# Mutating a minibinder against an Actinomycetota polyketide cyclase

Target polyketide cyclase: MADEYVFIDEWDVDAPLEAVFDALADARTYPEWWRPVYIAVQADCPPQVGCVSRHEFKGRLPYHLKTRSEIVRLERPRAFEVSVVGDLTGEGTWTLTPADGKVHVHFDWRVIADRPLLRVLTPVLRPVFRWNHSWSIKRAIEGLEPYARSRGGGAGA

Starting 63-residue minibinder: EPPPRTLAGLSERFLRRFAAMSDDDLDEFQEDLLEVFRAAAREHGRSDAEARRSARLVNGFAV

The two are predicted to dock like this:
Amino acid sequence: MADEYVFIDEWDVDAPLEAVFDALADARTYPEWWRPVYIAVQADCPPQVGCVSRHEFKGRLPYHLKTRSEIVRLERPRAFEVSVVGDLTGEGTWTLTPADGKVHVHFDWRVIADRPLLRVLTPVLRPVFRWNHSWSIKRAIEGLEPYARSRGGGAGA
Amino acid sequence: EPPPRTLAGLSERFLRRFAAMSDDDLDEFQEDLLEVFRAAAREHGRSDAEARRSARLVNGFAV
């Protein structure tokens, strides 16, 4: 029986909607703004359904993980969904809503960790999992707005 | 401080340690975490390689 871990995060970004969406949907940008969580991302395609990107990332601990992320739904500039496999299996849904001149970001991340040792130790480690995720999301909150403003504001500078 | 004997006690200990750690302490915490997975692997008839892979997944919940 596979265990599913669900993380829901929401925040506001003061940047143009299309710039926010493009930064999130193009994972190749993550090492530039989602530091130090994303170490490297490679993809041979722009953001589109079926595009697979290869990710190397870390949380608060020094361990690195490697995954492949496929865009399975893309509704620019409002939503996209990814399916992730590799060191972990997961599904992510990003939804963007314009609100009061800003962009409201909603991230639904669901991780399936069907590993016997992880299952055994989850009761002990769940608080560490949640803290680690929150740490990573804070890095995204700090990095996304300046990056998106620099990309969306480049034409208007 | 001796390791707790229950999962509830282990959870409380890990939370206290993790919340209190500086960046300089994280390498030590990572090694302690690996040893917890190794002990669980020995108890459950699993390989050392599986222990190492599973310990890394703790960091996978970052994203």

The site combined a hydrophobic, largely helical stretch of the target (Pro116 to Ser136), a loop carrying Arg60 to Tyr63, and nearby strands. The binder's first two helices lay against the stretch and the loop, while its third helix and tail reached the strands. All structures and outcomes here were computed, and none was measured. Each mutant was made from the baseline, the best design up to that point.

## 1. Leu7Glu + Leu57Glu

Binder Leu7 touched target Val124, and binder Leu57 lay against target Asp87, Leu88, Arg115 and Leu118. The mutant lost predicted affinity. It could not be placed reliably, perhaps because carboxylates suited these partly hydrophobic surroundings poorly.

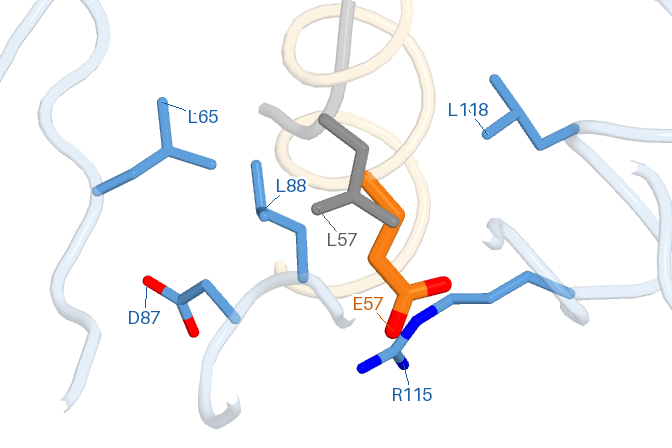
Leu57Glu overlaid on the earlier pose, with the old side chain gray, the new one orange, and target Asp87, Leu88, Arg115 and Leu118 blue. Each close-up shows one of several predicted models, with close polar atoms joined by dashes; a bond that most other predictions lack is treated as absent in the text.

## 2. Gln30Pro + Gly60Leu

Binder Gln30 touched target Pro62 and hydrogen-bonded with target Tyr63, while binder Gly60 grazed target Phe57, Leu65 and Leu88. According to the structural model, the pair sharply decreased binding. No dependable pose emerged. Proline may have disrupted helix 2, or leucine may have lacked room.

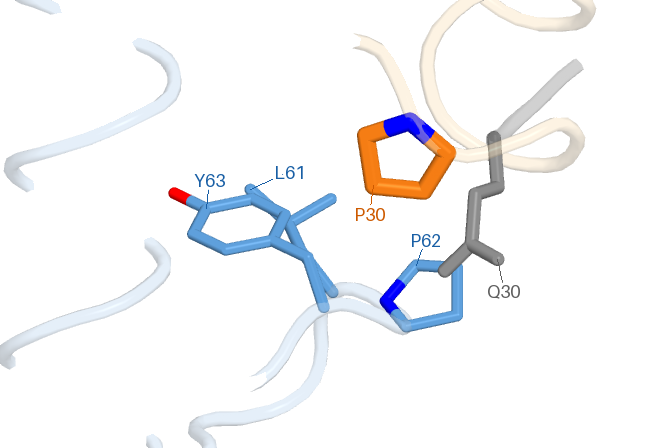
Gln30Pro beside target Leu61, Pro62 and Tyr63.

## 3. Arg46Glu

Arg46, in the binder loop between helices 2 and 3, rested on target Pro116 and Leu117. The predicted effect was a probable wash, and the baseline stayed. Glutamate kept both contacts, suggesting that charge mattered little to them. Binder Glu50 traded target Leu117 for a salt bridge with target Arg115.

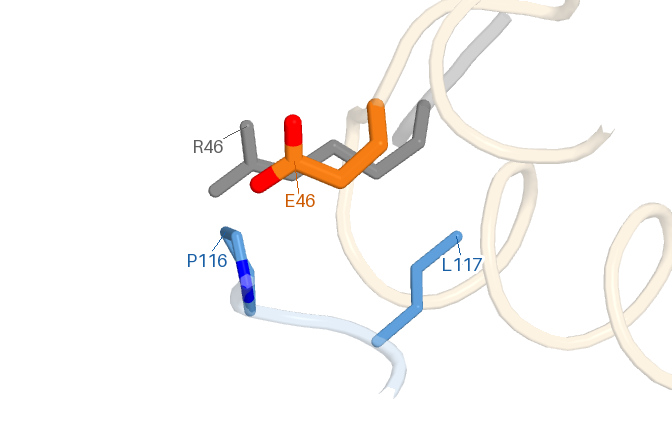
Arg46Glu beside target Pro116 and Leu117.

## 4. Arg46Glu + Ala55Pro

Binder Arg46 contacted target Pro116 and Leu117, and binder Ala55 contacted target Tyr63. Set against the baseline, the mutant's modelled binding was far inferior, and its placement was uncertain. Since Arg46Glu alone had been neutral, the likely cause was proline, which lacks the backbone NH that helix 3 would need.

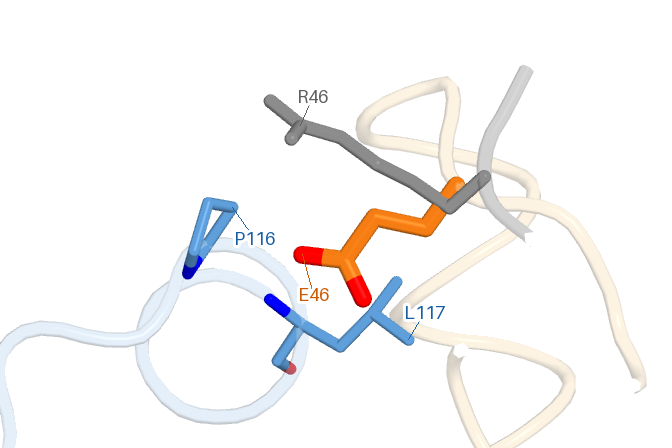
Arg46Glu overlaid on the earlier pose, near target Pro116 and Leu117.

## 5. Asp27Gly + Gln30Ile

In binder helix 2, Asp27 brushed target Pro62, and binder Gln30 engaged target Pro62 and Tyr63. Predicted affinity fell steeply, and no trustworthy complex resulted. Glycine may have loosened the helix, though its effect could not be separated from that of isoleucine.

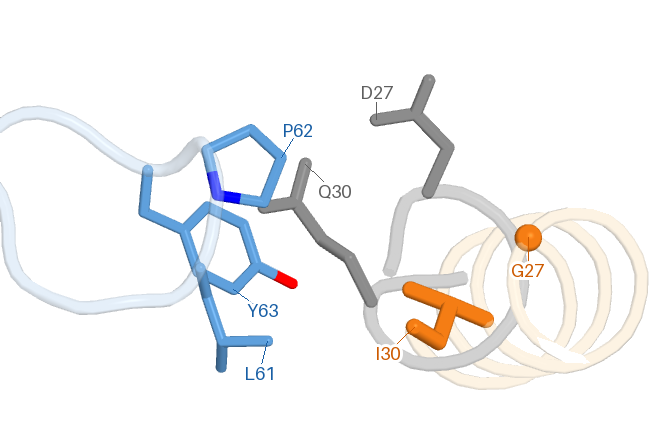
Gln30Ile and Asp27Gly overlaid on the earlier pose, near target Leu61, Pro62 and Tyr63.

## 6. Phe18Val + Arg56Glu

Binder Phe18 touched target Arg60, Leu61, Val128 and Trp131. Binder Arg56 met the target at Tyr63, hydrogen-bonded to its His64 backbone and formed a salt bridge with its Asp87. In the model, the pair increased binding, and this mutant became the baseline.

Valine kept only target Trp131, which binder Met21 and Phe29 now also reached, and glutamate kept only target Tyr63. Binder Gln30 lost its hydrogen bonds to that tyrosine. With so much lost, the contacts did not readily explain the gain, and neither mutation could be credited alone.

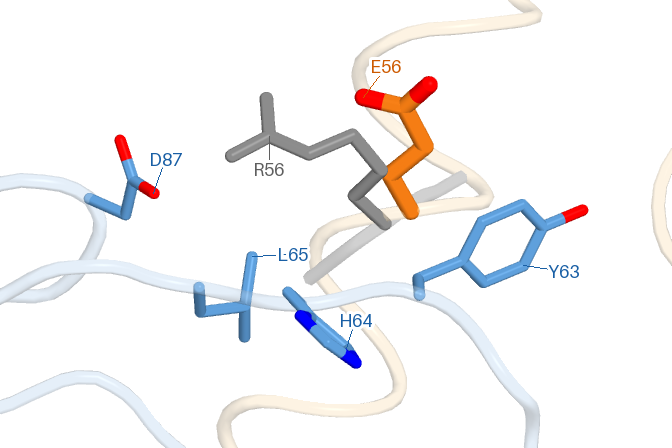
Arg56Glu among target Tyr63, His64, Leu65 and Asp87.

## 7. Ala51Leu

Ala51, in binder helix 3, only skimmed target Leu117. The prediction was a probable impairment, and a large one. Leucine made equally little contact, while binder Leu57 regained target Leu118, so the interface offered no explanation.

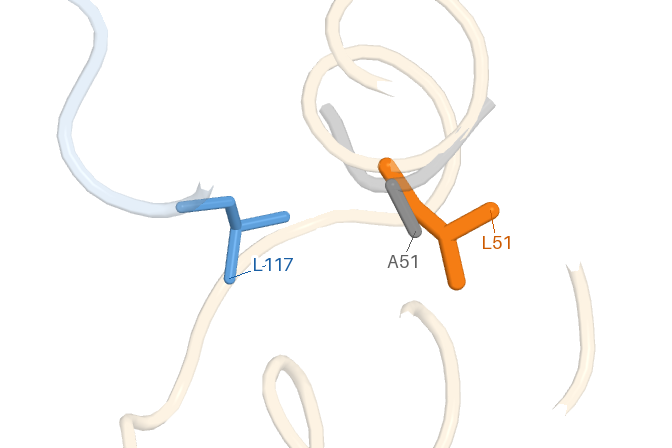
Ala51Leu near target Leu117.

## 8. Val58Ile + Asn59Ser

Binder Val58 lay on target Phe129, its backbone bonded to target Asn132. Binder Asn59 hydrogen-bonded to target Asn132 and to the target backbone at Leu61 and Tyr63. Compared with the baseline, computed binding was far inferior, with no well-defined pose. Serine was plausibly too short to span those partners, although the larger isoleucine may have contributed.

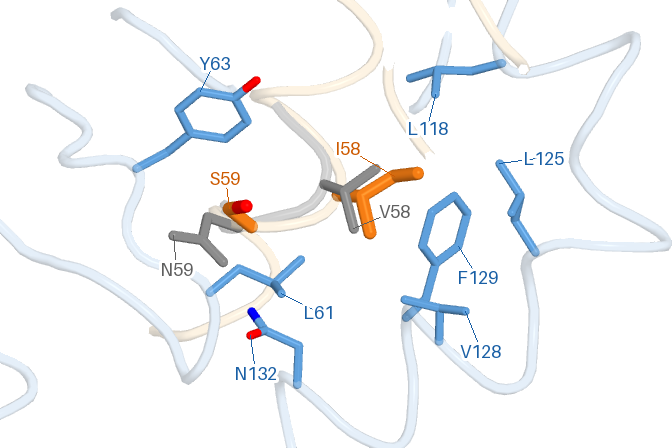
Asn59Ser and Val58Ile near target Leu61, Tyr63, Phe129 and Asn132.

## 9. Val18Met + Asn59Arg

Binder Val18 touched target Trp131, and binder Asn59 linked the target loop to target Asn132. The mutant showed a loss of predicted affinity. Methionine added target Pro127 and Val128, but arginine merely leaned on target Leu61 and Tyr63. The missing hydrogen bonds probably outweighed the added packing.

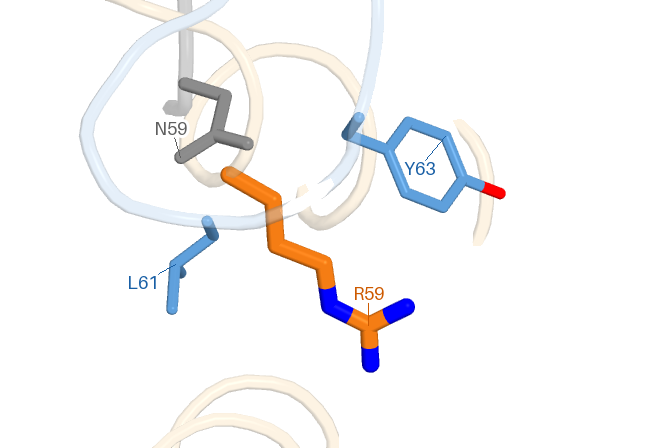
Asn59Arg near target Leu61 and Tyr63, with the old binder overlaid on the new pose.

## 10. Ala8Arg + Val18Phe

In binder helix 1, Ala8 had no lasting target contact and Val18 touched target Trp131. According to the model, the pair increased binding, and both mutations were carried forward.

Arginine found no steady partner, whereas the restored phenylalanine covered target Pro127, Val128 and Trp131. Binder Gln30 gained a hydrogen bond to target Tyr63. Fuller hydrophobic packing was a plausible cause, but the mutations were not tested separately.

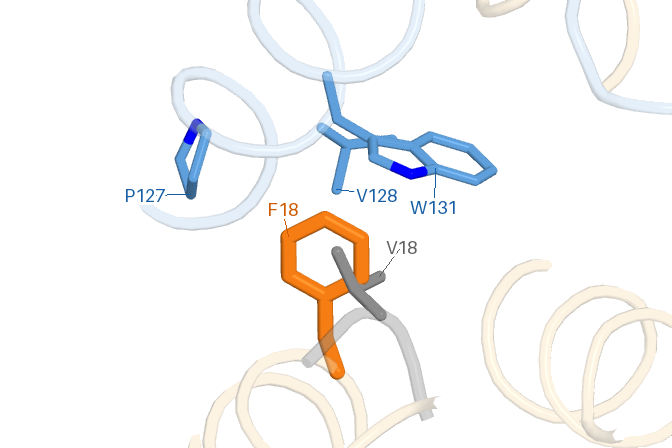
Val18Phe against target Pro127, Val128 and Trp131.

## 11. Arg46Glu + Glu56Ala

Binder Arg46 sat on target Pro116 and Leu117, and binder Glu56 on target Tyr63. The computed verdict was probable impairment. Those contacts survived, and binder Glu50 paired with target Arg115. The earlier neutrality of Arg46Glu pointed toward Glu56Ala, though the contacts did not show why.

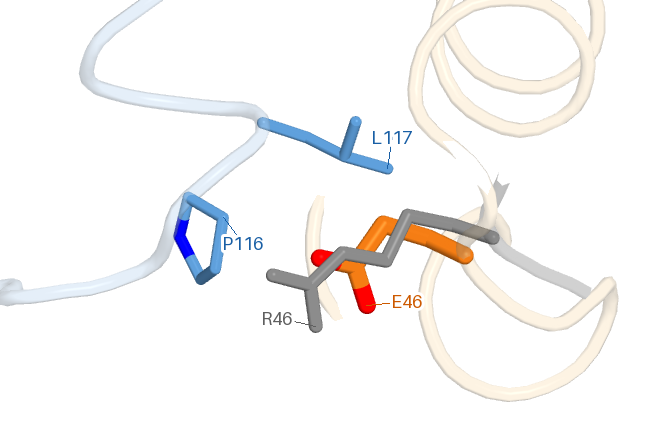
Arg46Glu next to target Pro116 and Leu117.

## 12. Phe18Asn

Binder Phe18 covered target Pro127, Val128 and Trp131. Set against the baseline, the mutant was inferior in predicted binding. Asparagine scarcely reached the tryptophan, and binder Ser11, Phe14 and Leu15 all lost target Val124, despite new contacts elsewhere. A small polar amide apparently could not replace the ring on this hydrophobic patch.

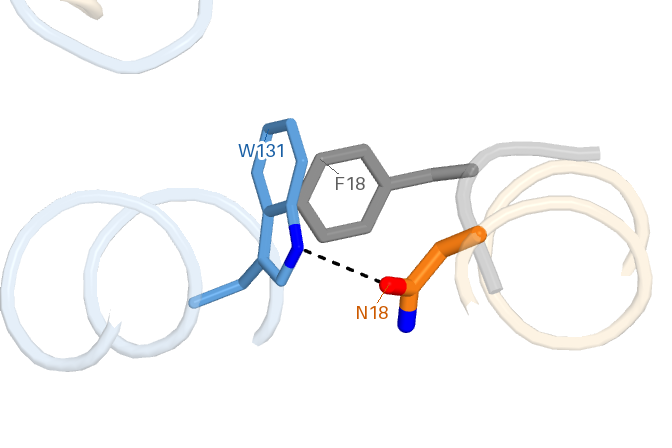
Phe18Asn near target Trp131, with the old binder overlaid on the new pose.

## 13. Phe18Tyr + Arg46Ile

Binder Phe18 lay across target Pro127, Val128 and Trp131, and binder Arg46 met target Pro116 and Leu117. The loss in predicted affinity was large. Isoleucine kept both partners, but tyrosine retained only target Trp131. Its hydroxyl may have been hard to bury, although isoleucine could have shared the blame.

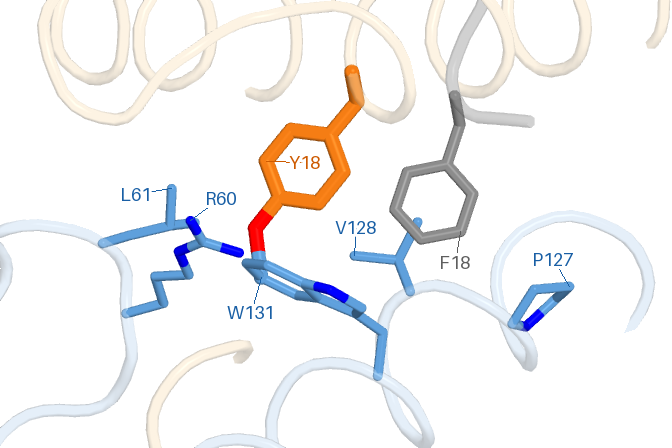
Phe18Tyr among target Arg60, Leu61, Pro127, Val128 and Trp131.

## 14. Leu7Trp + Arg46Tyr

Binder Leu7 now only grazed target Leu121, while binder Arg46 still touched target Pro116 and Leu117. In the structural model, the pair decreased binding. Tryptophan spread over target Val120, Leu121 and Val124, and tyrosine kept arginine's partners. However, binder Phe61 lost its backbone hydrogen bond to target His133, possibly because the added bulk shifted the binder.

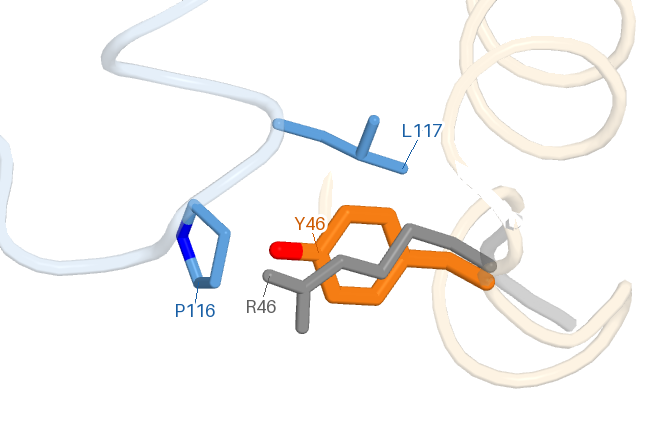
Arg46Tyr beside target Pro116 and Leu117.

## 15. Phe14Leu

Phe14, in binder helix 1, pressed against target Val124 and Val128. The prediction was a probable improvement, and this mutant became the baseline. Leucine only brushed target Val124 and Leu125, while binder Leu33 gained contact with the latter and binder Phe29 left target Trp131. The smaller side chain may have let helix 2 settle more comfortably.

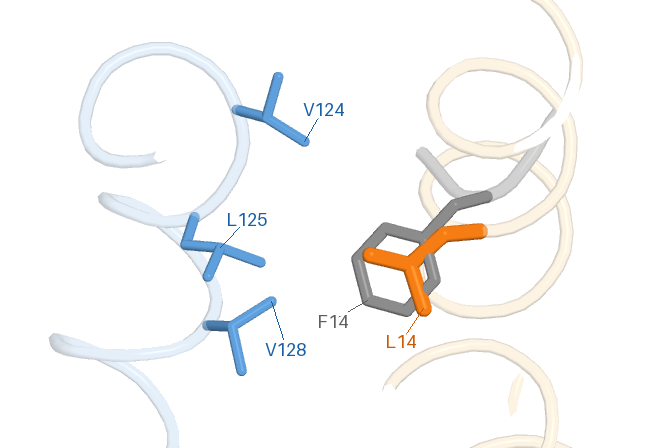
Phe14Leu near target Val124, Leu125 and Val128.

## 16. Val36Ala + Glu56Phe

Binder Val36 touched target Leu121, and binder Glu56 touched target Tyr63. Against the baseline, modelled binding was far inferior. Alanine hardly reached target Leu121, phenylalanine stayed on the tyrosine, and binder Met21 and Leu26 lost target Trp131. Weaker hydrophobic packing, loss of the glutamate, or both may have been responsible.

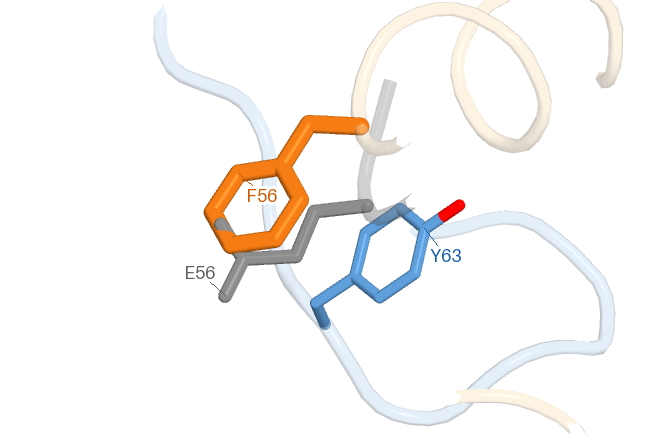
Glu56Phe against target Tyr63.

## 17. Gln30Val

Binder Gln30 rested on target Pro62 and hydrogen-bonded to target Tyr63. Predicted affinity was about level, so the baseline was kept. Valine held the proline without the hydrogen bond, suggesting that the bond was dispensable or offset by new packing from binder Val58 and Asn59.

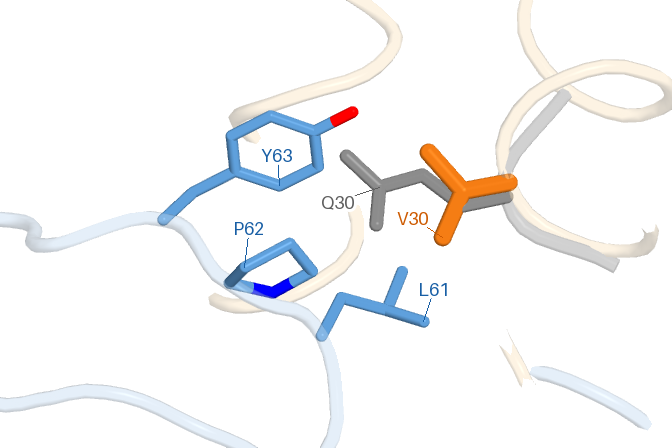
Gln30Val beside target Leu61, Pro62 and Tyr63.

## The resulting design

The best design was mutant 15, which differed from the start by Ala8Arg + Phe14Leu + Arg56Glu and was predicted to bind far better.

Final sequence: EPPPRTLRGLSERLLRRFAAMSDDDLDEFQEDLLEVFRAAAREHGRSDAEARRSAELVNGFAV

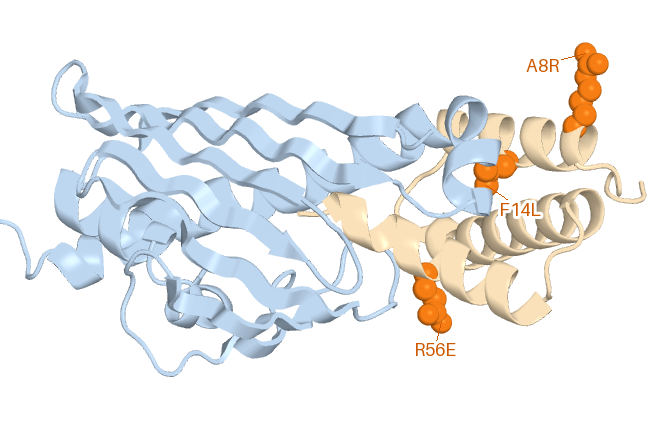
The final complex, with the target pale blue, the binder pale orange, and side chains that differ from the start as orange spheres.

## What the target wants from a binder

The predictions favored well-fitted hydrophobic side chains along the target's helical stretch: binder Phe18 on target Pro127, Val128 and Trp131, and binder Leu33, Val36 and Phe37 on the target leucines from 117 to 125. Phenylalanine beat asparagine at binder position 18, yet leucine beat phenylalanine at 14, so bulk helped only in the right place.

Near the binder's C-terminus, the favored designs kept Asn59, whose amide tied the target loop to target Asn132. Binder Val58, Phe61 and Val63 supplied nonpolar packing and backbone hydrogen bonds, though the last two were never varied. Glutamate at binder position 56 was present in every improved design but was never isolated. Binder positions 30 and 46 tolerated valine and glutamate, respectively.

The predictions argued against leucine at binder position 51 and a small polar residue at 18. With less certainty, because the mutations came in pairs, they also disfavored proline or added glycine within the binder's helices, tyrosine at 18, acids at 7 and 57, bulky aromatics at 7 and 46, a smaller residue at 36, and replacing Asn59.